# Minibinder design against an Acinetobacter Lrp/AsnC regulator

The target is an Lrp/AsnC family transcriptional regulator from Acinetobacter.

Target sequence: MQSKDLDAFDLKILKLVQNNSKISQEDIGKYVNLSTAAVNRRLKKLHDIGAIESYITVINPNFLSYTITIITTVKVINEQIELLENLRHKFANCKQVQQSYYVTGEWDFVLIILVKSMEEYTELADELFFKDKNISKFQSLIAMKKDKISLLTPIDI

Starting minibinder: GEELEVVVEEEDEAEEKVSEAIREAKERKRRNPDKPVTLNINMPATPKTLAVAFSLGYGYTMTFKKNPESDRLTLQIIMERDVQ

In silico complex, binder last:
């Protein structure tokens, strides 16, 4: 556990900014009882040490017609490190692949895929899986409901 | 559980044969709801047969197993739940 660089003020700041990245440093200061200048220094530290990785905007995919979420598991034929790294890179660079995990167990990869239609998924599966000589099988689970989609990290204060 | 094996020789036959295979698997599952039914469909590995599989197998777990020695695949559909 490497929380020695983070004190209670840092944890409170992280909780606030994770839930609303547009919160002002002045308002953070009011909530955590620090001056705006102290909040500024702490935010810079949190960024510099990598505790804050990036800022992103979460868009509702339905407004961009990405209404279908598919969980796809993939089994490779050859587990040589270079070939696995090529697959990791291919999946990471595919725009429809929202998340890609190299996993333990029967399967080698788990992908979270967003598509506008099953026709699009058919084309994507052909390109990503059927045409790849190092993939032996894949399984597609179509999400019927998306009850929780979150990148939030639990913060215990 | 029960296993059904089906062979689709040409991609043009896929819609009819896959539809019939799924209908038969559903009927067997309906008659014995406590046991899973596994349907294995060997067919040409083409975008057309993949589209047929997703159109007709929607709602089931589908596994696509590529044959390393041919341009064919096996589509495995597992029916573990009553699909009434």
């Amino acid at each position: 556990m490497q929380s020695k660089d983070l004190d209670a003020f840092d944890l409170k700041i992280l909780k606030l900014v994770q839930n609303n990245s547009k919160i002002s440093q002045e308002d953070i200061g009011k909530y955590v009882n620090l001056s705006t200048a102290a909040v500024n220094r702490r935010l810079k530290k949190l960024h510099d040490i990598g505790a804050i990785e990036s800022y992103i905007t979460v868009i509702n995919p339905n407004f961009l017609s990405y209404t279908i979420t598919i969980i796809t598991t993939v089994k490779v034929i050859n587990e040589q490190i270079e070939l696995l790294e090529n697959l990791r890179h291919k999946f990471a660079n595919c725009k429809q692949v929202q998340q890609s995990y190299y996993v333990t167990g029967e399967w080698d990869f788990v992908l979270i895929i967003l598509v506008k239609s099953m026709e699009e998924y058919t084309e994507l599966a052909d390109e990503l899986f059927f045409k790849d000589k190092n993939i032996s099988k894949f399984q597609s689970l179509i999400a019927m409901k998306k009850d929780k989609i979150s990148l939030l990290t639990p913060i215990d204060i | 559980g029960e296993e059904l094996e089906v062979v689709v020789e040409e991609e043009d036959e896929a819609e009819e044969k896959v539809s019939e295979a799924i209908r038969e698997a559903k009927e067997r599952k309906r008659r014995n709801p406590d046991k899973p039914v596994t349907l294995n469909i060997n067919m040409p590995a083409t975008p057309k047969t993949l589209a047929v599989a997703f159109s007709l197998g929607y709602g089931y777990t589908m596994t696509f197993k590529k044959n390393p020695e041919s341009d064919r695949l096996t589509l495995q559909i597992i029916m573990e739940r009553d699909v009434q």

All structures and binding outcomes here are computed predictions, not measurements.

## Helix 2 and the target's helical face

The first variant makes P47L and L50F in the binder's helix 2, where P47 grazes target T122 and D126 and L50 rests on target F130. The change is predicted to hurt binding, so the starting design remains the current lead. The variant has no reliable bound pose. Larger side chains may crowd this face, but neither mutation can be blamed individually.

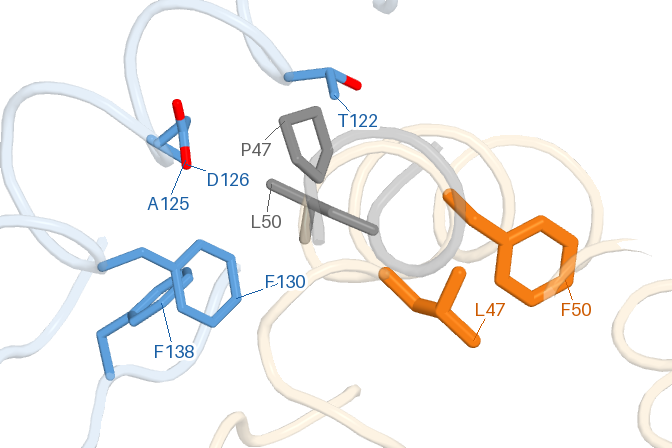
P47L and L50F, laid onto the earlier pose near target T122, D126 and F130, with old side chains gray, new ones orange and target residues blue. The close-ups each come from a single predicted structure, whose polar contacts are dashed; the discussion ignores those that don't recur across predictions.

F54I replaces a helix 2 ring that lies against target M118 and Y121. Set against the current lead, the variant is predicted to bind about the same, and it is not kept. Binder I54 touches target Y121 and T122, while binder V83 picks up target M144. An aliphatic side chain apparently serves as well as the ring.

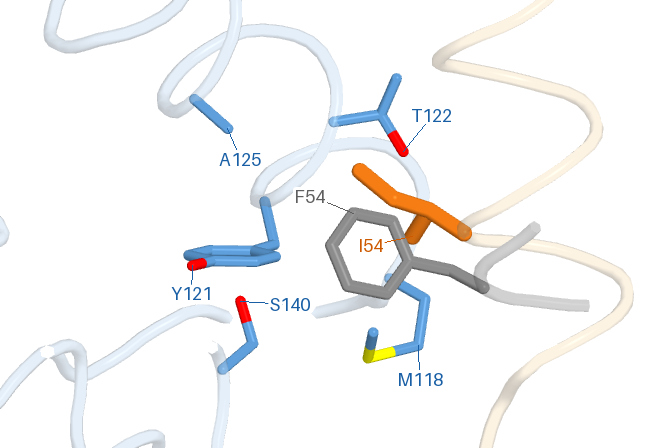
F54I beside target M118, Y121 and T122.

F54L changes the same residue, alongside F64G in strand 3, where binder F64 meets target F138 through both packing and a backbone hydrogen bond. Predicted recognition of the target is far poorer, and no dependable pose emerges. Since position 54 tolerates isoleucine, suspicion falls on the glycine, which removes a ring and may loosen the strand.

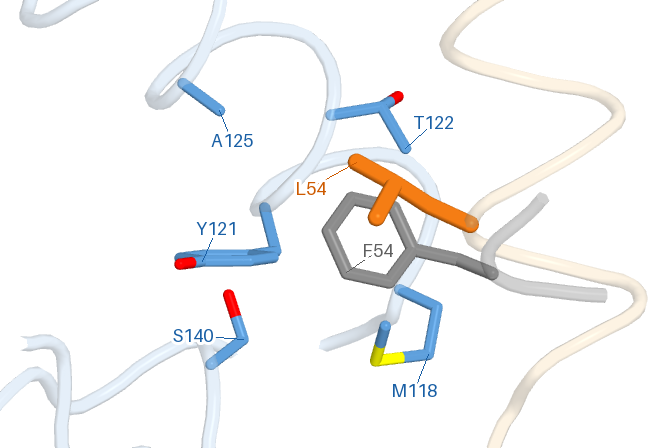
F54L near target M118, Y121 and T122.

F54W enlarges the ring that faces target M118 and Y121. Under this variant, the modelled interaction is disfavoured. Binder W54 keeps both contacts, adds target T122 and S140, and hydrogen-bonds to T122. These gains do not explain the result, though the indole may be too bulky to sit comfortably.

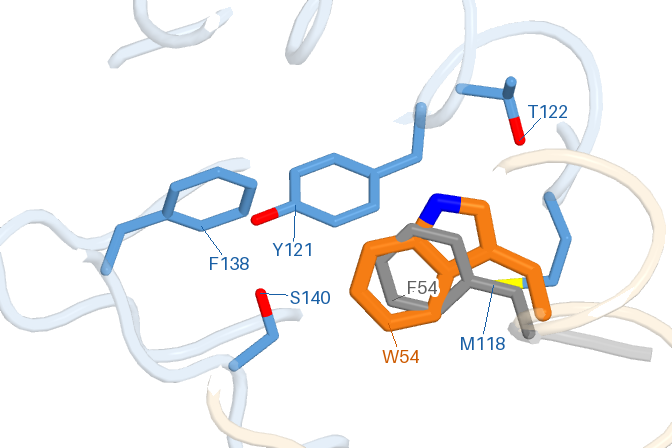
F54W among target M118, Y121, T122 and S140.

P47K in helix 2 comes with K65E in strand 3. Binder P47 only brushes target T122 and D126, as binder K65 does target S136 and K137. With both adopted, the target is expected to be held more tightly, and the variant becomes the current lead.

Binder K47 lies against target E123 and D126, forming a salt bridge with E123, and binder E65 settles against target K137. Binder L50 and T63 also gain packing on target A125 and Q139, respectively. Each mutation brings an opposite charge to a charged patch, which plausibly explains the gain, but their contributions cannot be separated.

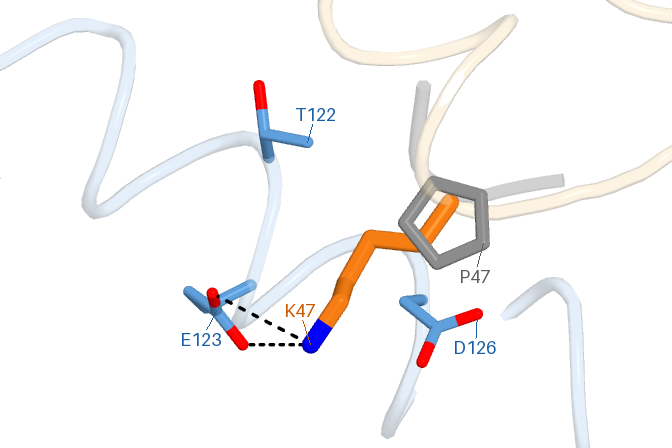
P47K facing target T122, E123 and D126.

## Helix 2 and its flanking loops

Y58W alters the loop after helix 2, where binder Y58 contacts target M118 and I142. In terms of predicted binding, it is an improvement and is carried forward. Binder W58 retains those partners and reaches target I68, I70 and Y121, suggesting that the broader ring covers this hydrophobic patch more fully. Elsewhere, binder F54 gains target A125, while binder K47 and K66 lose their packing on target E123 and F130.

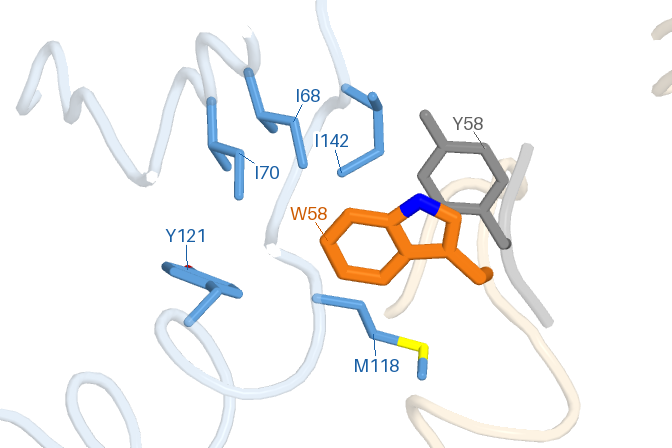
Y58W with target I68, I70, M118, Y121 and I142.

The next variant combines T46I, in the loop before helix 2, with S55M in the helix. Binder T46 skims target F130, and binder S55 sits against target M118. The change is predicted to hurt binding badly. Binder I46 still only skims F130, and M55 finds no stable partner. Binder F54 loses target A125 and binder W58 loses target Y121, so the longer methionine may disturb its neighbours, although T46I could also contribute.

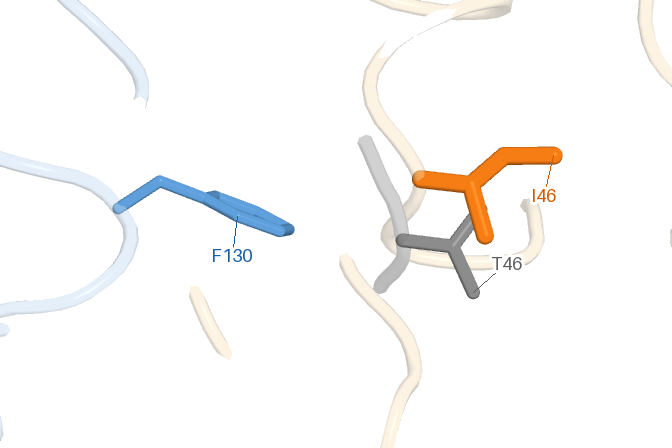
T46I near target F130.

A51L in helix 2 is paired with the loop mutation R81K. Binder A51 lightly touches target T122, and binder R81 leans on target M144. This variant and the current lead are computed to bind about equally, so the lead stands. Binder L51 now packs against T122 and binder K66 regains target F130, but binder K81 hardly reaches M144. The gains and the loss may offset each other.

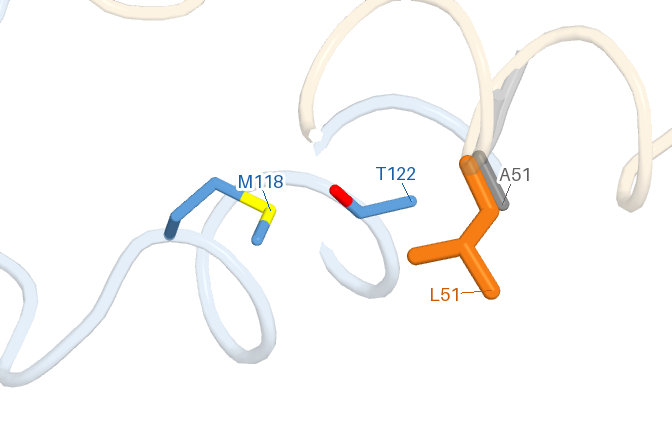
A51L beside target M118 and T122.

T46I next accompanies W58R. Binder T46 is at the fringe of target F130, while binder W58 spans target I68, I70, M118, Y121 and I142. Modelled recognition of the target is far poorer. Binder R58 merely grazes I142, I46 has no lasting contact, and binder L50 and F54 lose target D126 and A125. A charged side chain probably suits the hydrophobic patch badly, but T46I also appears in the other large setback on this lead and may share the blame.

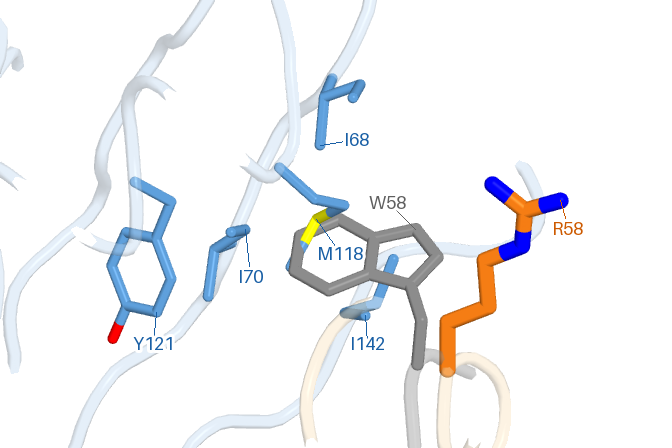
W58R opposite target I68, I70, M118, Y121 and I142.

## Strand 3 and the surroundings of target F130

T46F and E65Q change the loop residue that grazes target F130 and the strand residue lying on target K137. Interaction with the target is predicted to be disfavoured. Binder F46 makes no steady contact, whereas Q65 stays on K137 and hydrogen-bonds to the backbone of target S136. Binder W58 loses target I68 and Y121. The cost could come from removing the negative charge beside K137, from bulk at binder position 46, or from both.

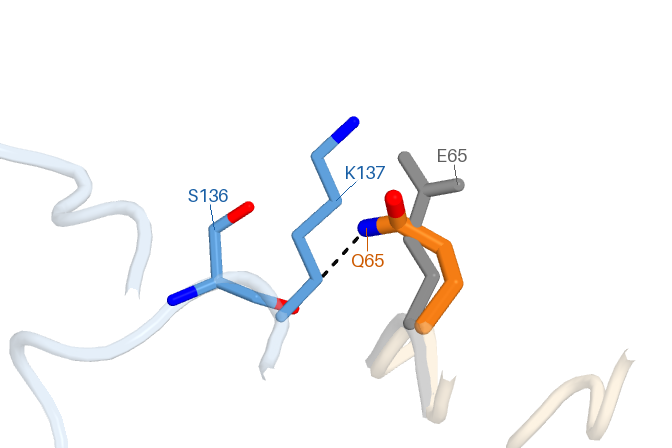
E65Q alongside target S136 and K137.

K66E in strand 3 comes with L73S in strand 4. The binder's K66 side chain hydrogen-bonds to the backbone of target F129, F130, D132 and I135, and binder L73 rests on F130. Should these mutations be adopted, the target is expected to be held more weakly.

Binder E66 keeps its main-chain bond to target S136 and touches F130, but the side-chain bonds vanish, presumably because glutamate cannot donate to backbone carbonyls. Binder S73 scarcely reaches F130, and binder A45 loses it. Either the polar or the hydrophobic loss could matter.

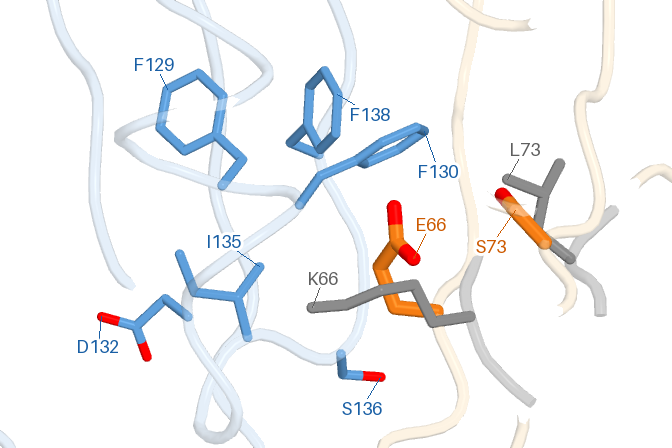
K66E and L73S around target F129, F130, D132, I135 and S136.

F54L is now made alone in helix 2, where binder F54 contacts target Y121, T122 and A125. For predicted binding it is neither a gain nor a loss, and the current lead is unchanged. Leucine keeps Y121 and T122, again suggesting that a medium-sized hydrophobic side chain suffices.

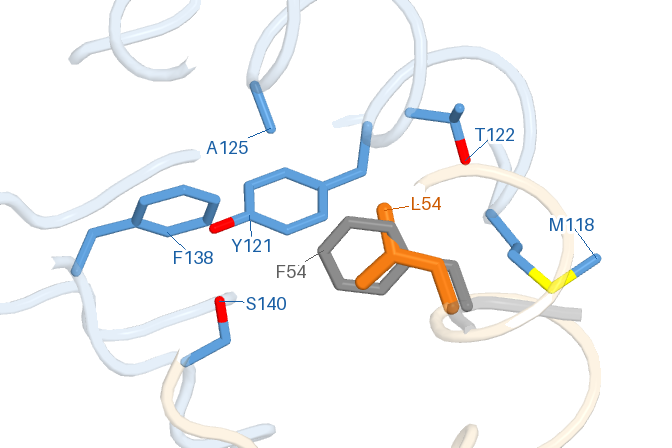
F54L against target Y121, T122 and A125.

Y60V changes a loop residue in slight contact with target S140, and F64Q replaces the strand 3 ring on target F138. Together they are predicted to hurt binding severely. The variant cannot be placed on the target with confidence. Loss of the ring at binder position 64 is a plausible cause, though Y60V may contribute.

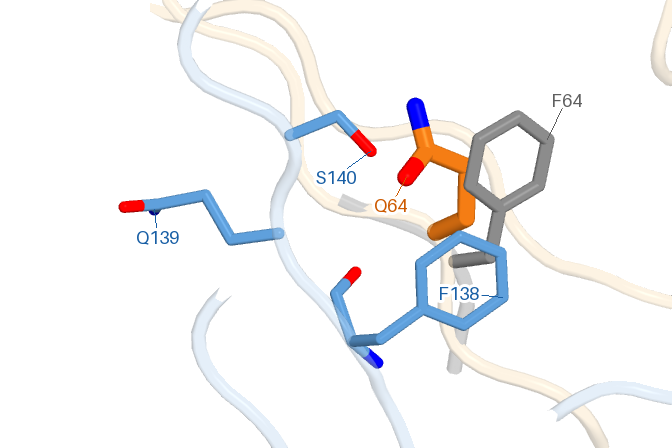
F64Q near target F138, Q139 and S140.

A45I and F64D alter the loop alanine touching target F130 and the same ring on target F138. Compared with the current lead, the variant is predicted to bind far more weakly, again without a trustworthy pose. Burying aspartate against an aromatic ring is likely costly. Glycine, glutamine and aspartate at binder position 64 all accompany large losses, although none is tested alone.

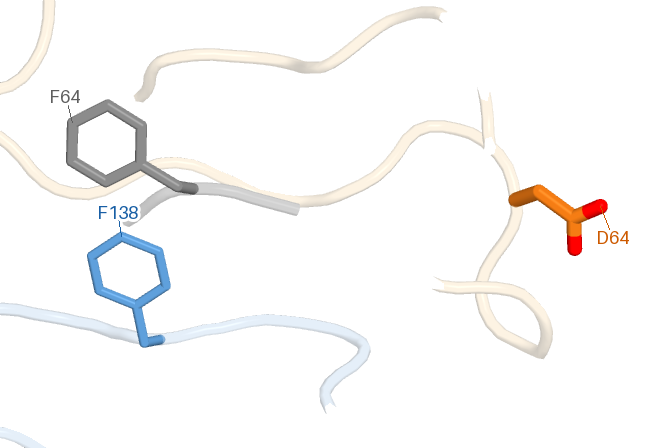
F64D, superimposed on the earlier pose beside target F138.

A45M is combined with F54L. Binder A45 touches target F130, and binder F54 meets target Y121, T122 and A125. Predicted recognition of the target is better, and both mutations enter the current lead.

Binder M45 stays on F130, and L54 contacts target M118, Y121 and T122. Binder F64 gains F130 and binder K47 regains target E123, while binder W58 loses Y121. Because F54L alone makes little difference, methionine probably supplies the gain by filling space around F130, though it may depend on the leucine.

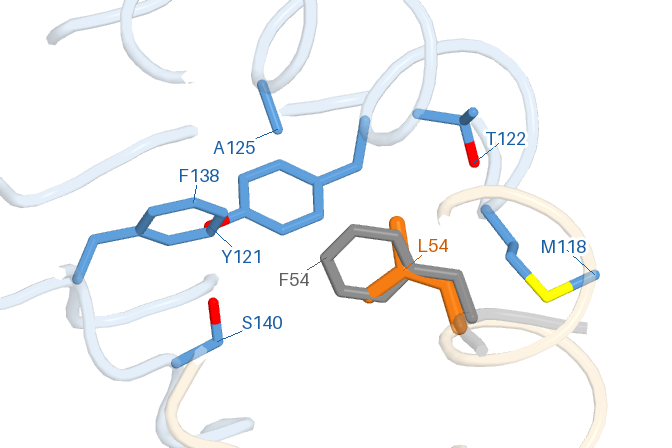
F54L, in the variant with A45M, beside target M118, Y121 and T122.

## The strand edge at target S140 and I142

W58Y is paired with M62S in strand 3. Binder W58 covers target I68, I70, M118 and I142, and binder M62 shares a backbone hydrogen bond with target S140. Under this variant, the modelled interaction is strongly disfavoured. Serine preserves the bond, but tyrosine gives up I68 and I70, consistent with that patch preferring the larger ring.

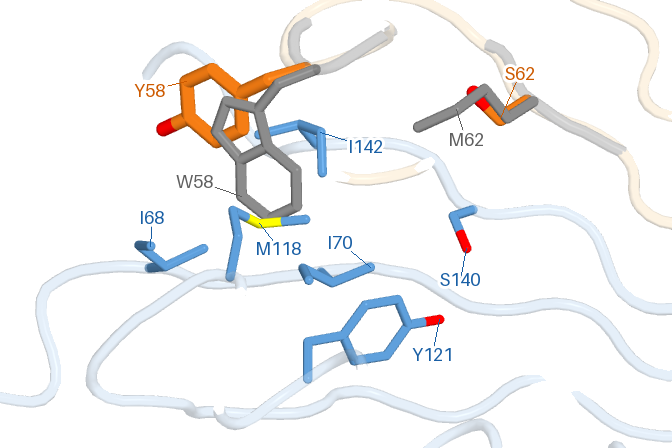
W58Y and M62S with target I68, I70, M118, S140 and I142.

M62S alone changes just the residue paired with target S140. If it is adopted, the target is expected to be held more weakly. The backbone bond persists, but binder F64 loses target F130, so methionine may support nearby packing indirectly. The setback is smaller than with W58Y included, suggesting that both mutations carry a cost.

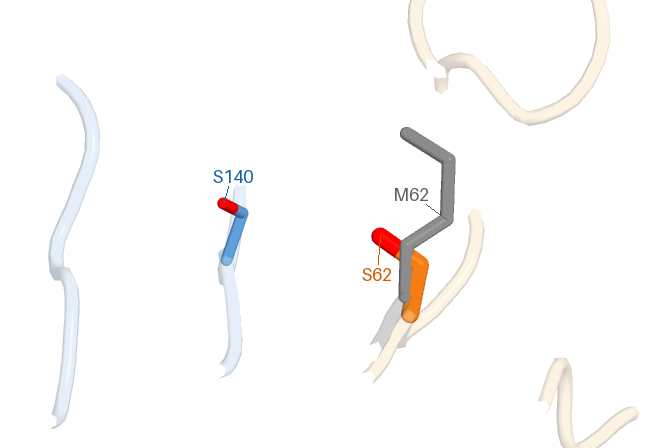
M62S across from target S140.

## What the target wants from a binder

The best design overall carries A45M, P47K, F54L, Y58W and K65E. It has a confidently modelled interface and is predicted to bind far better than the start.

Final sequence: GEELEVVVEEEDEAEEKVSEAIREAKERKRRNPDKPVTLNINMPMTKKTLAVALSLGWGYTMTFEKNPESDRLTLQIIMERDVQ

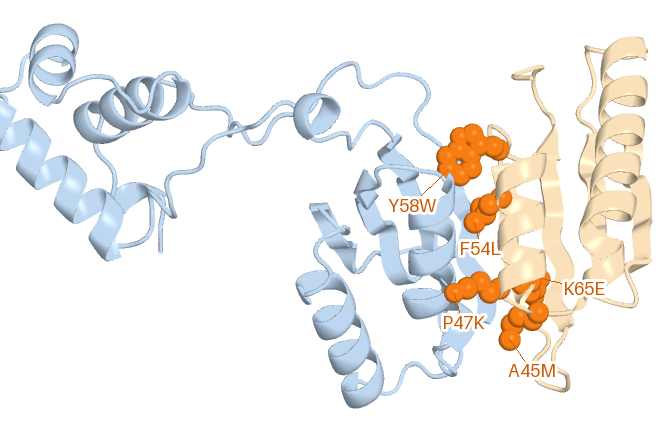
The final complex, with the target pale blue, the binder pale orange and side chains that differ from the start as orange spheres.

The predictions favour a binder strand whose positions 62, 64 and 66 pair with the backbone of target S140, F138 and S136. Side chains appear to matter here too: methionine over serine at 62, phenylalanine at 64, and lysine at 66 to bond with the backbone around target F130.

They also favour hydrophobic cover, with binder M45, L50, F64 and L73 around target F130 and binder W58 across target I68, I70, M118 and I142. Binder position 54 accepts leucine, isoleucine or phenylalanine. Complementary charges are favoured as a pair, with binder K47 by target E123 and D126 and binder E65 by target K137.

The predictions argue directly against binder W54 and S62, and against tyrosine in place of W58. On the less certain evidence of paired mutations, they also discourage glycine or polar residues at 64, arginine at 58, extra bulk at 46, 50 or 55, and K66E with L73S.